A binder for this site on the Bradyrhizobium ubiquitin-hydrolase Zn-finger-containing protein has to cover exposed aromatic rings while accommodating the acidic side chains and backbone polar groups around them. All structures and binding outcomes here come from computation, not measurement.

Target sequence: MRSVGEAPMKSERDGINPAVKPSGTGCVDCMASGRWWFHLRRCAACGYIGCCDSSPNQHASKHYAATGHPVITSFEPGEHWFYDYRTEQPFAGPKLHPPHAHPPEQPVPGPAGAVPSNWQTLIRG

Starting minibinder, 89 residues: QTARQILRELYRAVEEGSEHLAEEALEIVVELVEQLKEEGDEEAKEFAKKFFKDLMNSYKRLSIEGIKEMVLNFLEEMERKFGYDYLNQ

This is the structural model for those sequences.
Amino acid sequence: MRSVGEAPMKSERDGINPAVKPSGTGCVDCMASGRWWFHLRRCAACGYIGCCDSSPNQHASKHYAATGHPVITSFEPGEHWFYDYRTEQPFAGPKLHPPHAHPPEQPVPGPAGAVPSNWQTLIRG
Amino acid sequence: QTARQILRELYRAVEEGSEHLAEEALEIVVELVEQLKEEGDEEAKEFAKKFFKDLMNSYKRLSIEGIKEMVLNFLEEMERKFGYDYLNQ
Repeated sequence: MRSVGEAPMKSERDGINPAVKPSGTGCVDCMASGRWWFHLRRCAACGYIGCCDSSPNQHASKHYAATGHPVITSFEPGEHWFYDYRTEQPFAGPKLHPPHAHPPEQPVPGPAGAVPSNWQTLIRG
Repeated sequence: QTARQILRELYRAVEEGSEHLAEEALEIVVELVEQLKEEGDEEAKEFAKKFFKDLMNSYKRLSIEGIKEMVLNFLEEMERKFGYDYLNQ
């Protein structure tokens, strides 16, 4: 090795950009449309927060379909896993720019006031 | 660490019965999927990936007892279908 000690940069081709902040604490498109989410996922490439595949609107998967950004990580407290949509493979990924999860006091499902009382019958699965 | 050792770790998590079992199990199964890939057991790896997806999508609507049953069934299938004895002797 003859390098000057420079660490390799993470490539956008890996679908992970550690410096990018999450877009917020809730699903972007659910909030824009008056809808609700079950769990939240963070796009590791651009920080988009979208709802999981068990949610009625599946915005994280729609984001993948629209952008090609293949990697998400959980935005749920206490979870650290990454998931690659192309291979359907979970993996251990790097630390991303904080925050790493929505606030623990934030309701699941959310947001408060938008969740129907029969939400458990509406979860996809 | 071996896939069998990781499965024993998962079994111990079930026995401890933490209210955070599902989150712990998700992280342990990530390790398992990576280790099964390294060991070259593609069929077991695909089975573990399916379990991860099922747990990831459902655990917050399950009781702690439901989560325990789901994890124990996975452990039994790993042993029965793929030969991973998770109860060490």

At the start, the binder's Leu26 (helix 2), Phe52 and Met56 (helix 3) lie against target Trp81. Its Glu27, Glu34 and Lys49 hydrogen-bond to the target backbone, and the loop after helix 3 reaches target Phe38 and His39. Below, residues belong to the binder unless marked as the target's.

## Variant 1

Glu27Asp + Lys45Pro ranks lower than the starting design. The shorter Asp27 still bonds to target His80 but drops the backbone hydrogen bond to target Trp81. Position 45 makes no lasting contact, though proline may distort helix 3, where Lys49 loses its bond to target Thr87. Either mutation could be responsible.

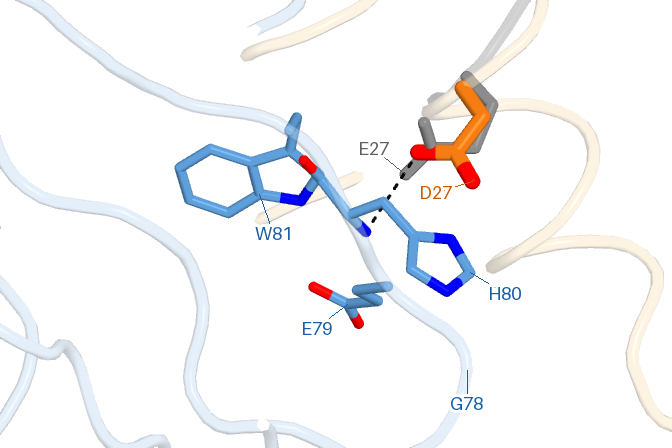
Glu27Asp beside target His80 and Trp81, with the old side chain gray, the new one orange and target residues blue. The close-ups each come from a single predicted structure, whose polar contacts are dashed; the text goes by what most predictions agree on, which may be fewer bonds.

## Variant 2

Leu26Val + Val33Leu + Lys49Leu + Lys60Thr is expected to hurt badly. Val26 still meets target Trp81, but Leu33 loses target Gln89, and Leu49 cannot supply lysine's hydrogen bond to target Thr87. Thr60 keeps target Phe38 while giving up target His39 and a salt bridge to target Glu76. The lost polar contacts plausibly contribute.

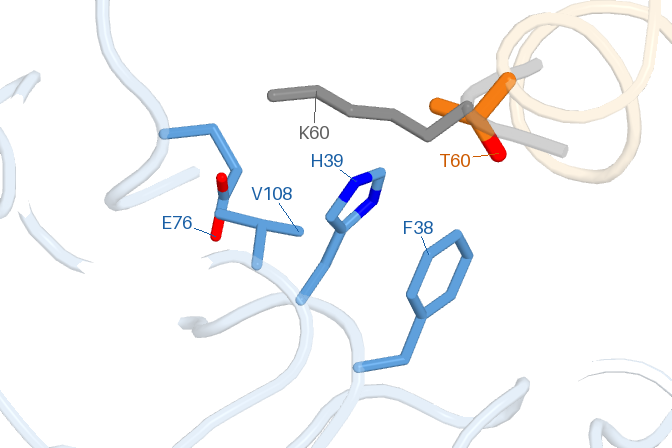
Lys60Thr near target Phe38, His39 and Glu76.

## Variant 3

Val33Arg + Tyr59Phe comes out far behind in the prediction, with no reliable placement on the target. Arginine puts a long, charged chain where valine rested against target Gln89 and Pro90. Phenylalanine lacks the hydroxyl with which Tyr59 could bond to target Glu79. Both explanations are tentative.

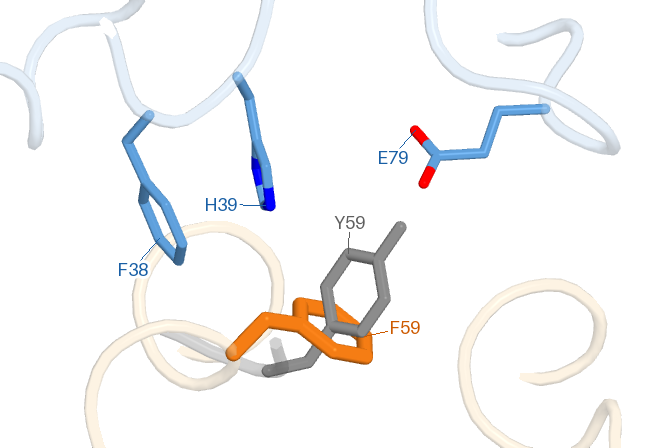
Tyr59Phe, overlaid on the earlier design's pose, with target Phe38, His39 and Glu79.

## Variant 4

Tyr59Lys + Leu62Glu + Gly66Lys + Lys81Glu ranks higher and becomes the current lead. In the loop, Lys59 replaces tyrosine's hydrogen bond to target Glu79 with a salt bridge and forms a backbone hydrogen bond with target His39. Positive charge may suit this acidic patch, but its effect cannot be separated from those of Glu62 and the helix 4 mutations, which make no persistent contact here.

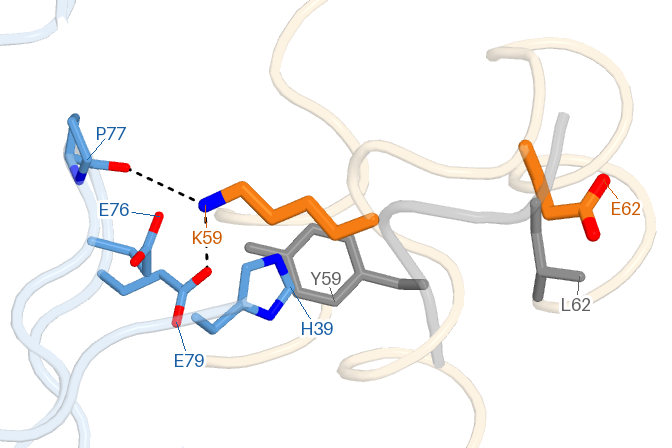
Tyr59Lys + Leu62Glu with target His39, Glu76 and Glu79.

## Variant 5

Glu15Leu + Glu38Lys + Asp54Gly is expected to help, and all three are carried forward. These positions, in helices 1, 2 and 3 respectively, have no stable hold on the target before or after. Elsewhere, Leu26 regains target Trp81 and Lys49 regains target Thr87, but direct contacts do not explain the improvement.

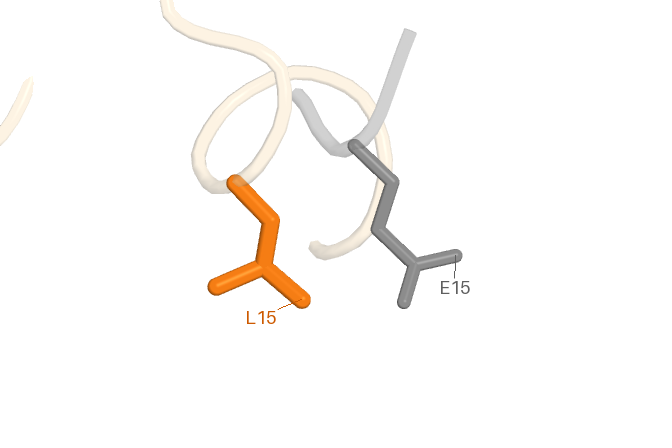
Glu15Leu, with no target residue near enough to draw.

## Variant 6

With Asn57Asp + Arg61Gly, the design ranks below the current lead. Asp57 keeps the backbone hydrogen bond with target Ser54 but sets a negative charge beside target Asp53, a likely source of repulsion. Gly61 only grazes target Phe38 and Gln120 and may loosen the loop.

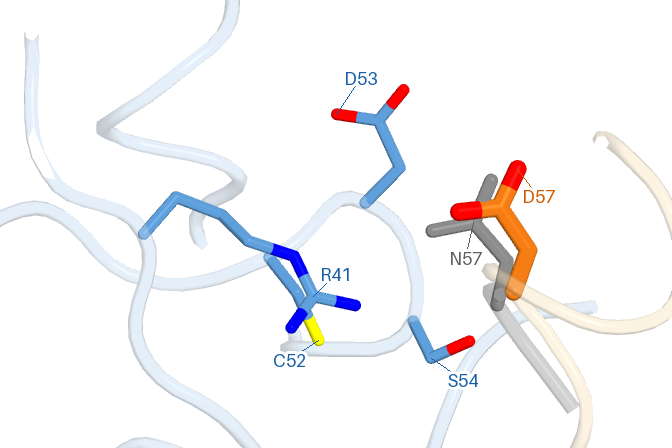
Asn57Asp among target Arg41, Asp53 and Ser54.

## Variant 7

The prediction puts Glu23Ala + Val33Ile + Ser58Glu + Lys60Ile far behind. Ala23 removes a like-charge pairing with target Glu79, which looks helpful in isolation, and Ile33 still meets target Pro90. Position 58 remains marginal, while position 60 is by now disengaged with either side chain. Phe52 loses target Tyr83, but the contacts hardly account for so large a drop.

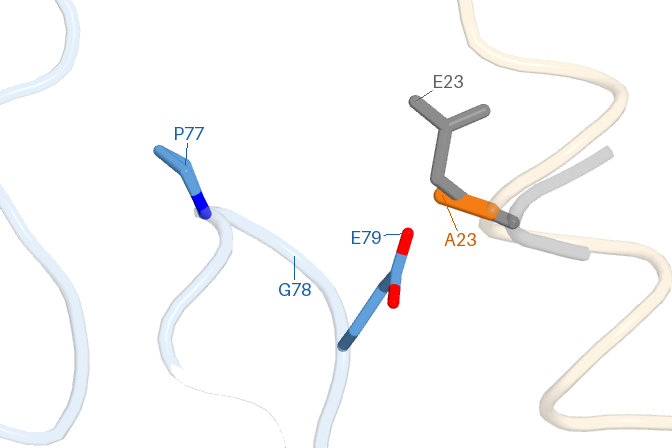
Glu23Ala beside target Pro77, Gly78 and Glu79.

## Variant 8

Glu23Ile + Arg61Ile ranks much lower. Ile23 stays against target Glu79 without the like charge, and Ile61 reaches target Phe38 and Trp119, where arginine had no settled partner. These apparent gains leave the result unexplained: added hydrophobic contact does not guarantee better predicted binding.

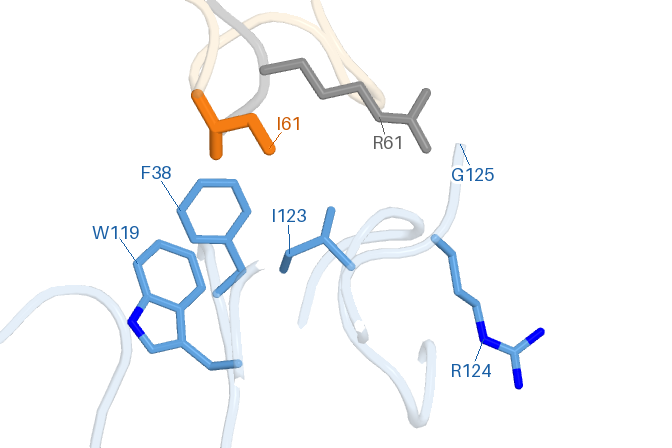
Arg61Ile with target Phe38, Trp119 and Ile123.

## Variant 9

Glu23His + Phe52Asp + Arg61Leu is expected to hurt severely, and the modelled complex is too uncertain to read. In the current lead, Phe52 nestles against target Trp81, Tyr83 and Pro90. Burying a carboxylate there is probably costly, although the other mutations may contribute.

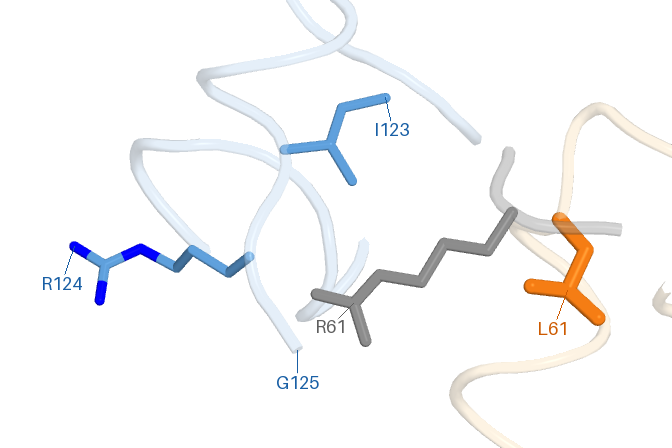
Arg61Leu, superimposed on the earlier design's pose, near target Ile123, Arg124 and Gly125.

## Variant 10

Lys37Glu + Lys60His comes out ahead in the prediction and becomes the current lead. Unlike the lysine it replaces, Glu37 hydrogen-bonds to target Gln89, and Val33 regains contact with that glutamine. Position 60 remains without a regular partner. A better-anchored helix 2 is a reasonable inference, though neither mutation is tested alone.

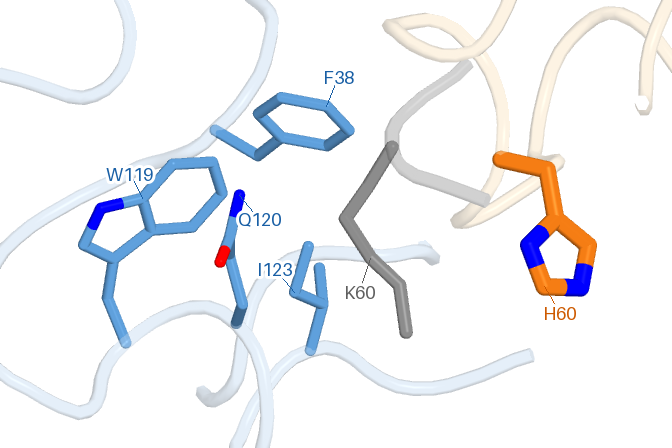
Lys60His near target Phe38, Trp119 and Gln120.

## Variant 11

Leu26Trp + Val30Trp ranks far lower, and the binder finds no dependable position. In the current lead, Leu26 fits against target Trp81, and Val30 against target Phe91 and Ala92. Two indole rings on this face of helix 2 are probably too bulky for that fit.

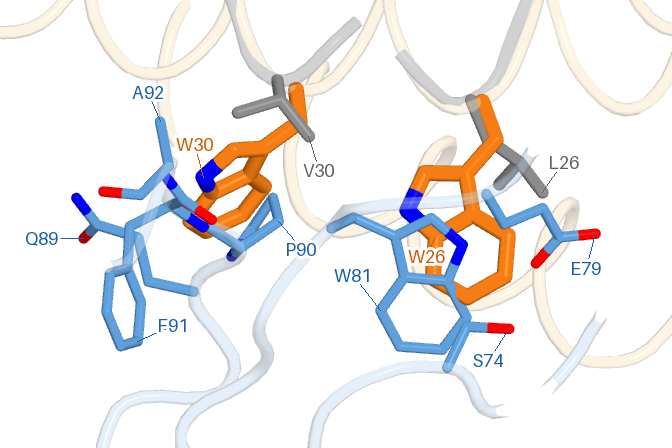
Leu26Trp + Val30Trp, overlaid on the earlier design's pose, with target Trp81, Pro90, Phe91 and Ala92.

## Variant 12

Phe52Met + Lys59Pro falls far behind in the prediction. Methionine keeps target Trp81 and Pro90 but loses target Tyr83. Lys59, which by now lies along target Ile123, Arg124 and Gly125, gives way to a proline that only brushes target Phe38 and Ile123. Both the missing ring and a constrained loop could matter.

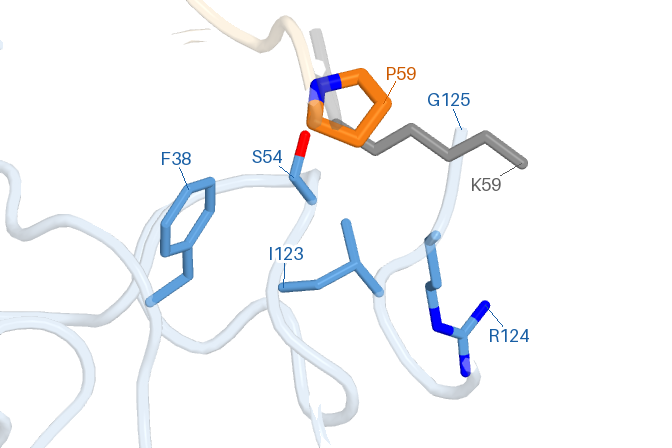
Lys59Pro with target Phe38, Ile123, Arg124 and Gly125.

## Variant 13

Leu15Glu + Lys38Glu + Lys59Tyr + Glu62Leu, which restores four starting residues, ranks much lower. Tyr59 returns to target His39 and Glu79, leaving the target's C-terminal residues, and Leu62 loses the contact Glu62 has acquired with target Phe38. Positions 15 and 38 stay out of contact. The result supports the earlier mutations as a group.

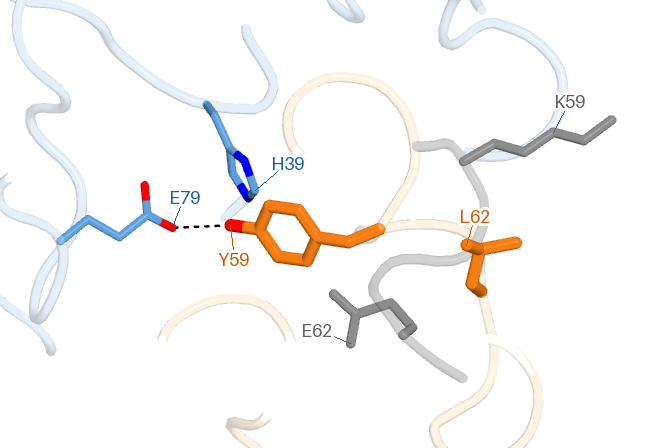
Lys59Tyr + Glu62Leu near target His39 and Glu79, with the old binder overlaid on the new pose.

## Variant 14

Met56Ile + Ser58Lys is expected to hurt considerably. Ile56 retains target Trp81 but loses target Tyr83 and the backbone hydrogen bond with target Arg41. Lys58 lacks even serine's slight contacts, and Lys53 loses its salt bridge to target Glu88. Flexible methionine may reach across the aromatic rings better than branched isoleucine.

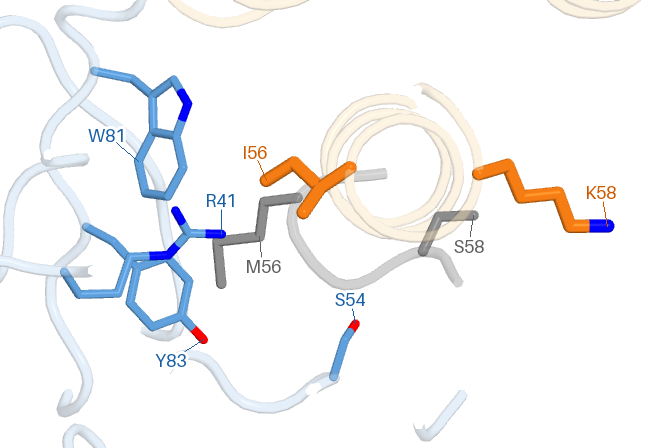
Met56Ile + Ser58Lys with target Arg41, Ser54, Trp81 and Tyr83.

## Variant 15

Glu34Pro + Glu37Asp + Asn57Asp + Lys59Phe ranks lower, and the binder shifts. Pro34 and Asp37 lose the hydrogen bonds to target Ala92 and Gln89, while Phe59 leaves the target's C terminus for a backbone bond with target His39. Asp57 gains extensive contacts, including a salt bridge to target Arg41, but these apparently do not offset the losses.

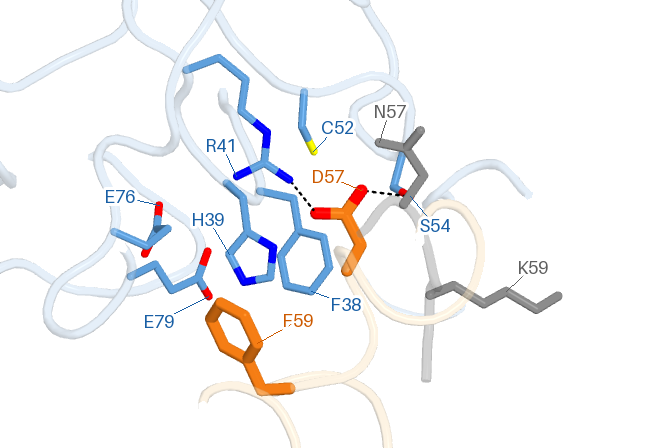
Asn57Asp + Lys59Phe among target Phe38, His39, Arg41 and Ser54.

## Variant 16

Phe52Val + Lys53Gln comes out far behind in the prediction. Valine loses phenylalanine's contacts with target Trp81, Tyr83 and Pro90, presumably for lack of reach. Neutral Gln53 gives up the salt bridge to target Glu88 and merely skims target Ser54. The binder also settles into a different position.

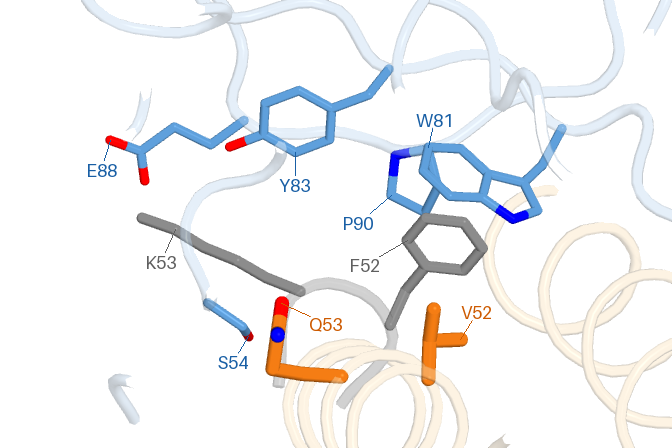
Phe52Val + Lys53Gln with target Trp81, Tyr83, Glu88 and Pro90.

## What the predictions favor

The best design is variant 10, which ranks far above the start. It carries Glu15Leu + Lys37Glu + Glu38Lys + Asp54Gly + Tyr59Lys + Lys60His + Leu62Glu + Gly66Lys + Lys81Glu.

Final sequence: QTARQILRELYRAVLEGSEHLAEEALEIVVELVEQLEKEGDEEAKEFAKKFFKGLMNSKHRESIEKIKEMVLNFLEEMEREFGYDYLNQ

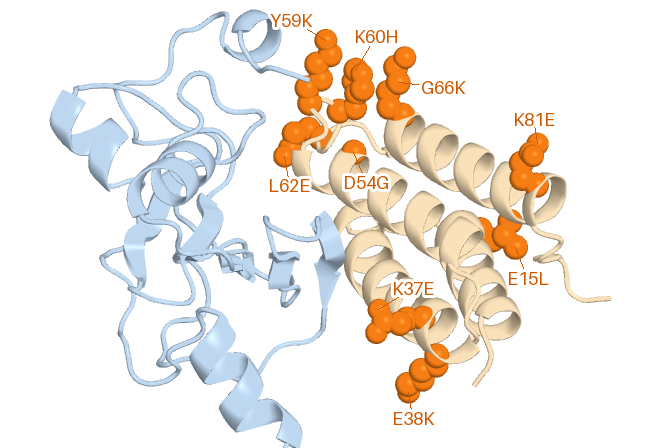
The final complex, with the target pale blue, the binder pale orange and side chains that differ from the start as orange spheres.

The predictions favor a fitted hydrophobic center: aromatic Phe52 and flexible Met56 over target Trp81 and Tyr83, flanked by the modestly sized Leu26, Val30 and Val33. Around it they favor long polar side chains. Glu27, Glu34 and Lys49 bond to the target backbone, Glu37 to target Gln89, and Lys53 pairs with target Glu88. Neutral Asn57 sits beside target Asp53, while in the loop Lys59 follows the target's C terminus and Arg61 pairs with target Glu79.

Because mutations always come in groups, the cautions are inferences. The predictions disfavor replacing the ring at 52, putting tryptophans at 26 and 30 together, shortening the hydrogen-bonding glutamates, and placing aspartate at 57 or proline at 34, 45 or 59. Every variant that replaces Glu23 also ranks far lower, so its apparent repulsion with target Glu79 is not reason enough to remove it.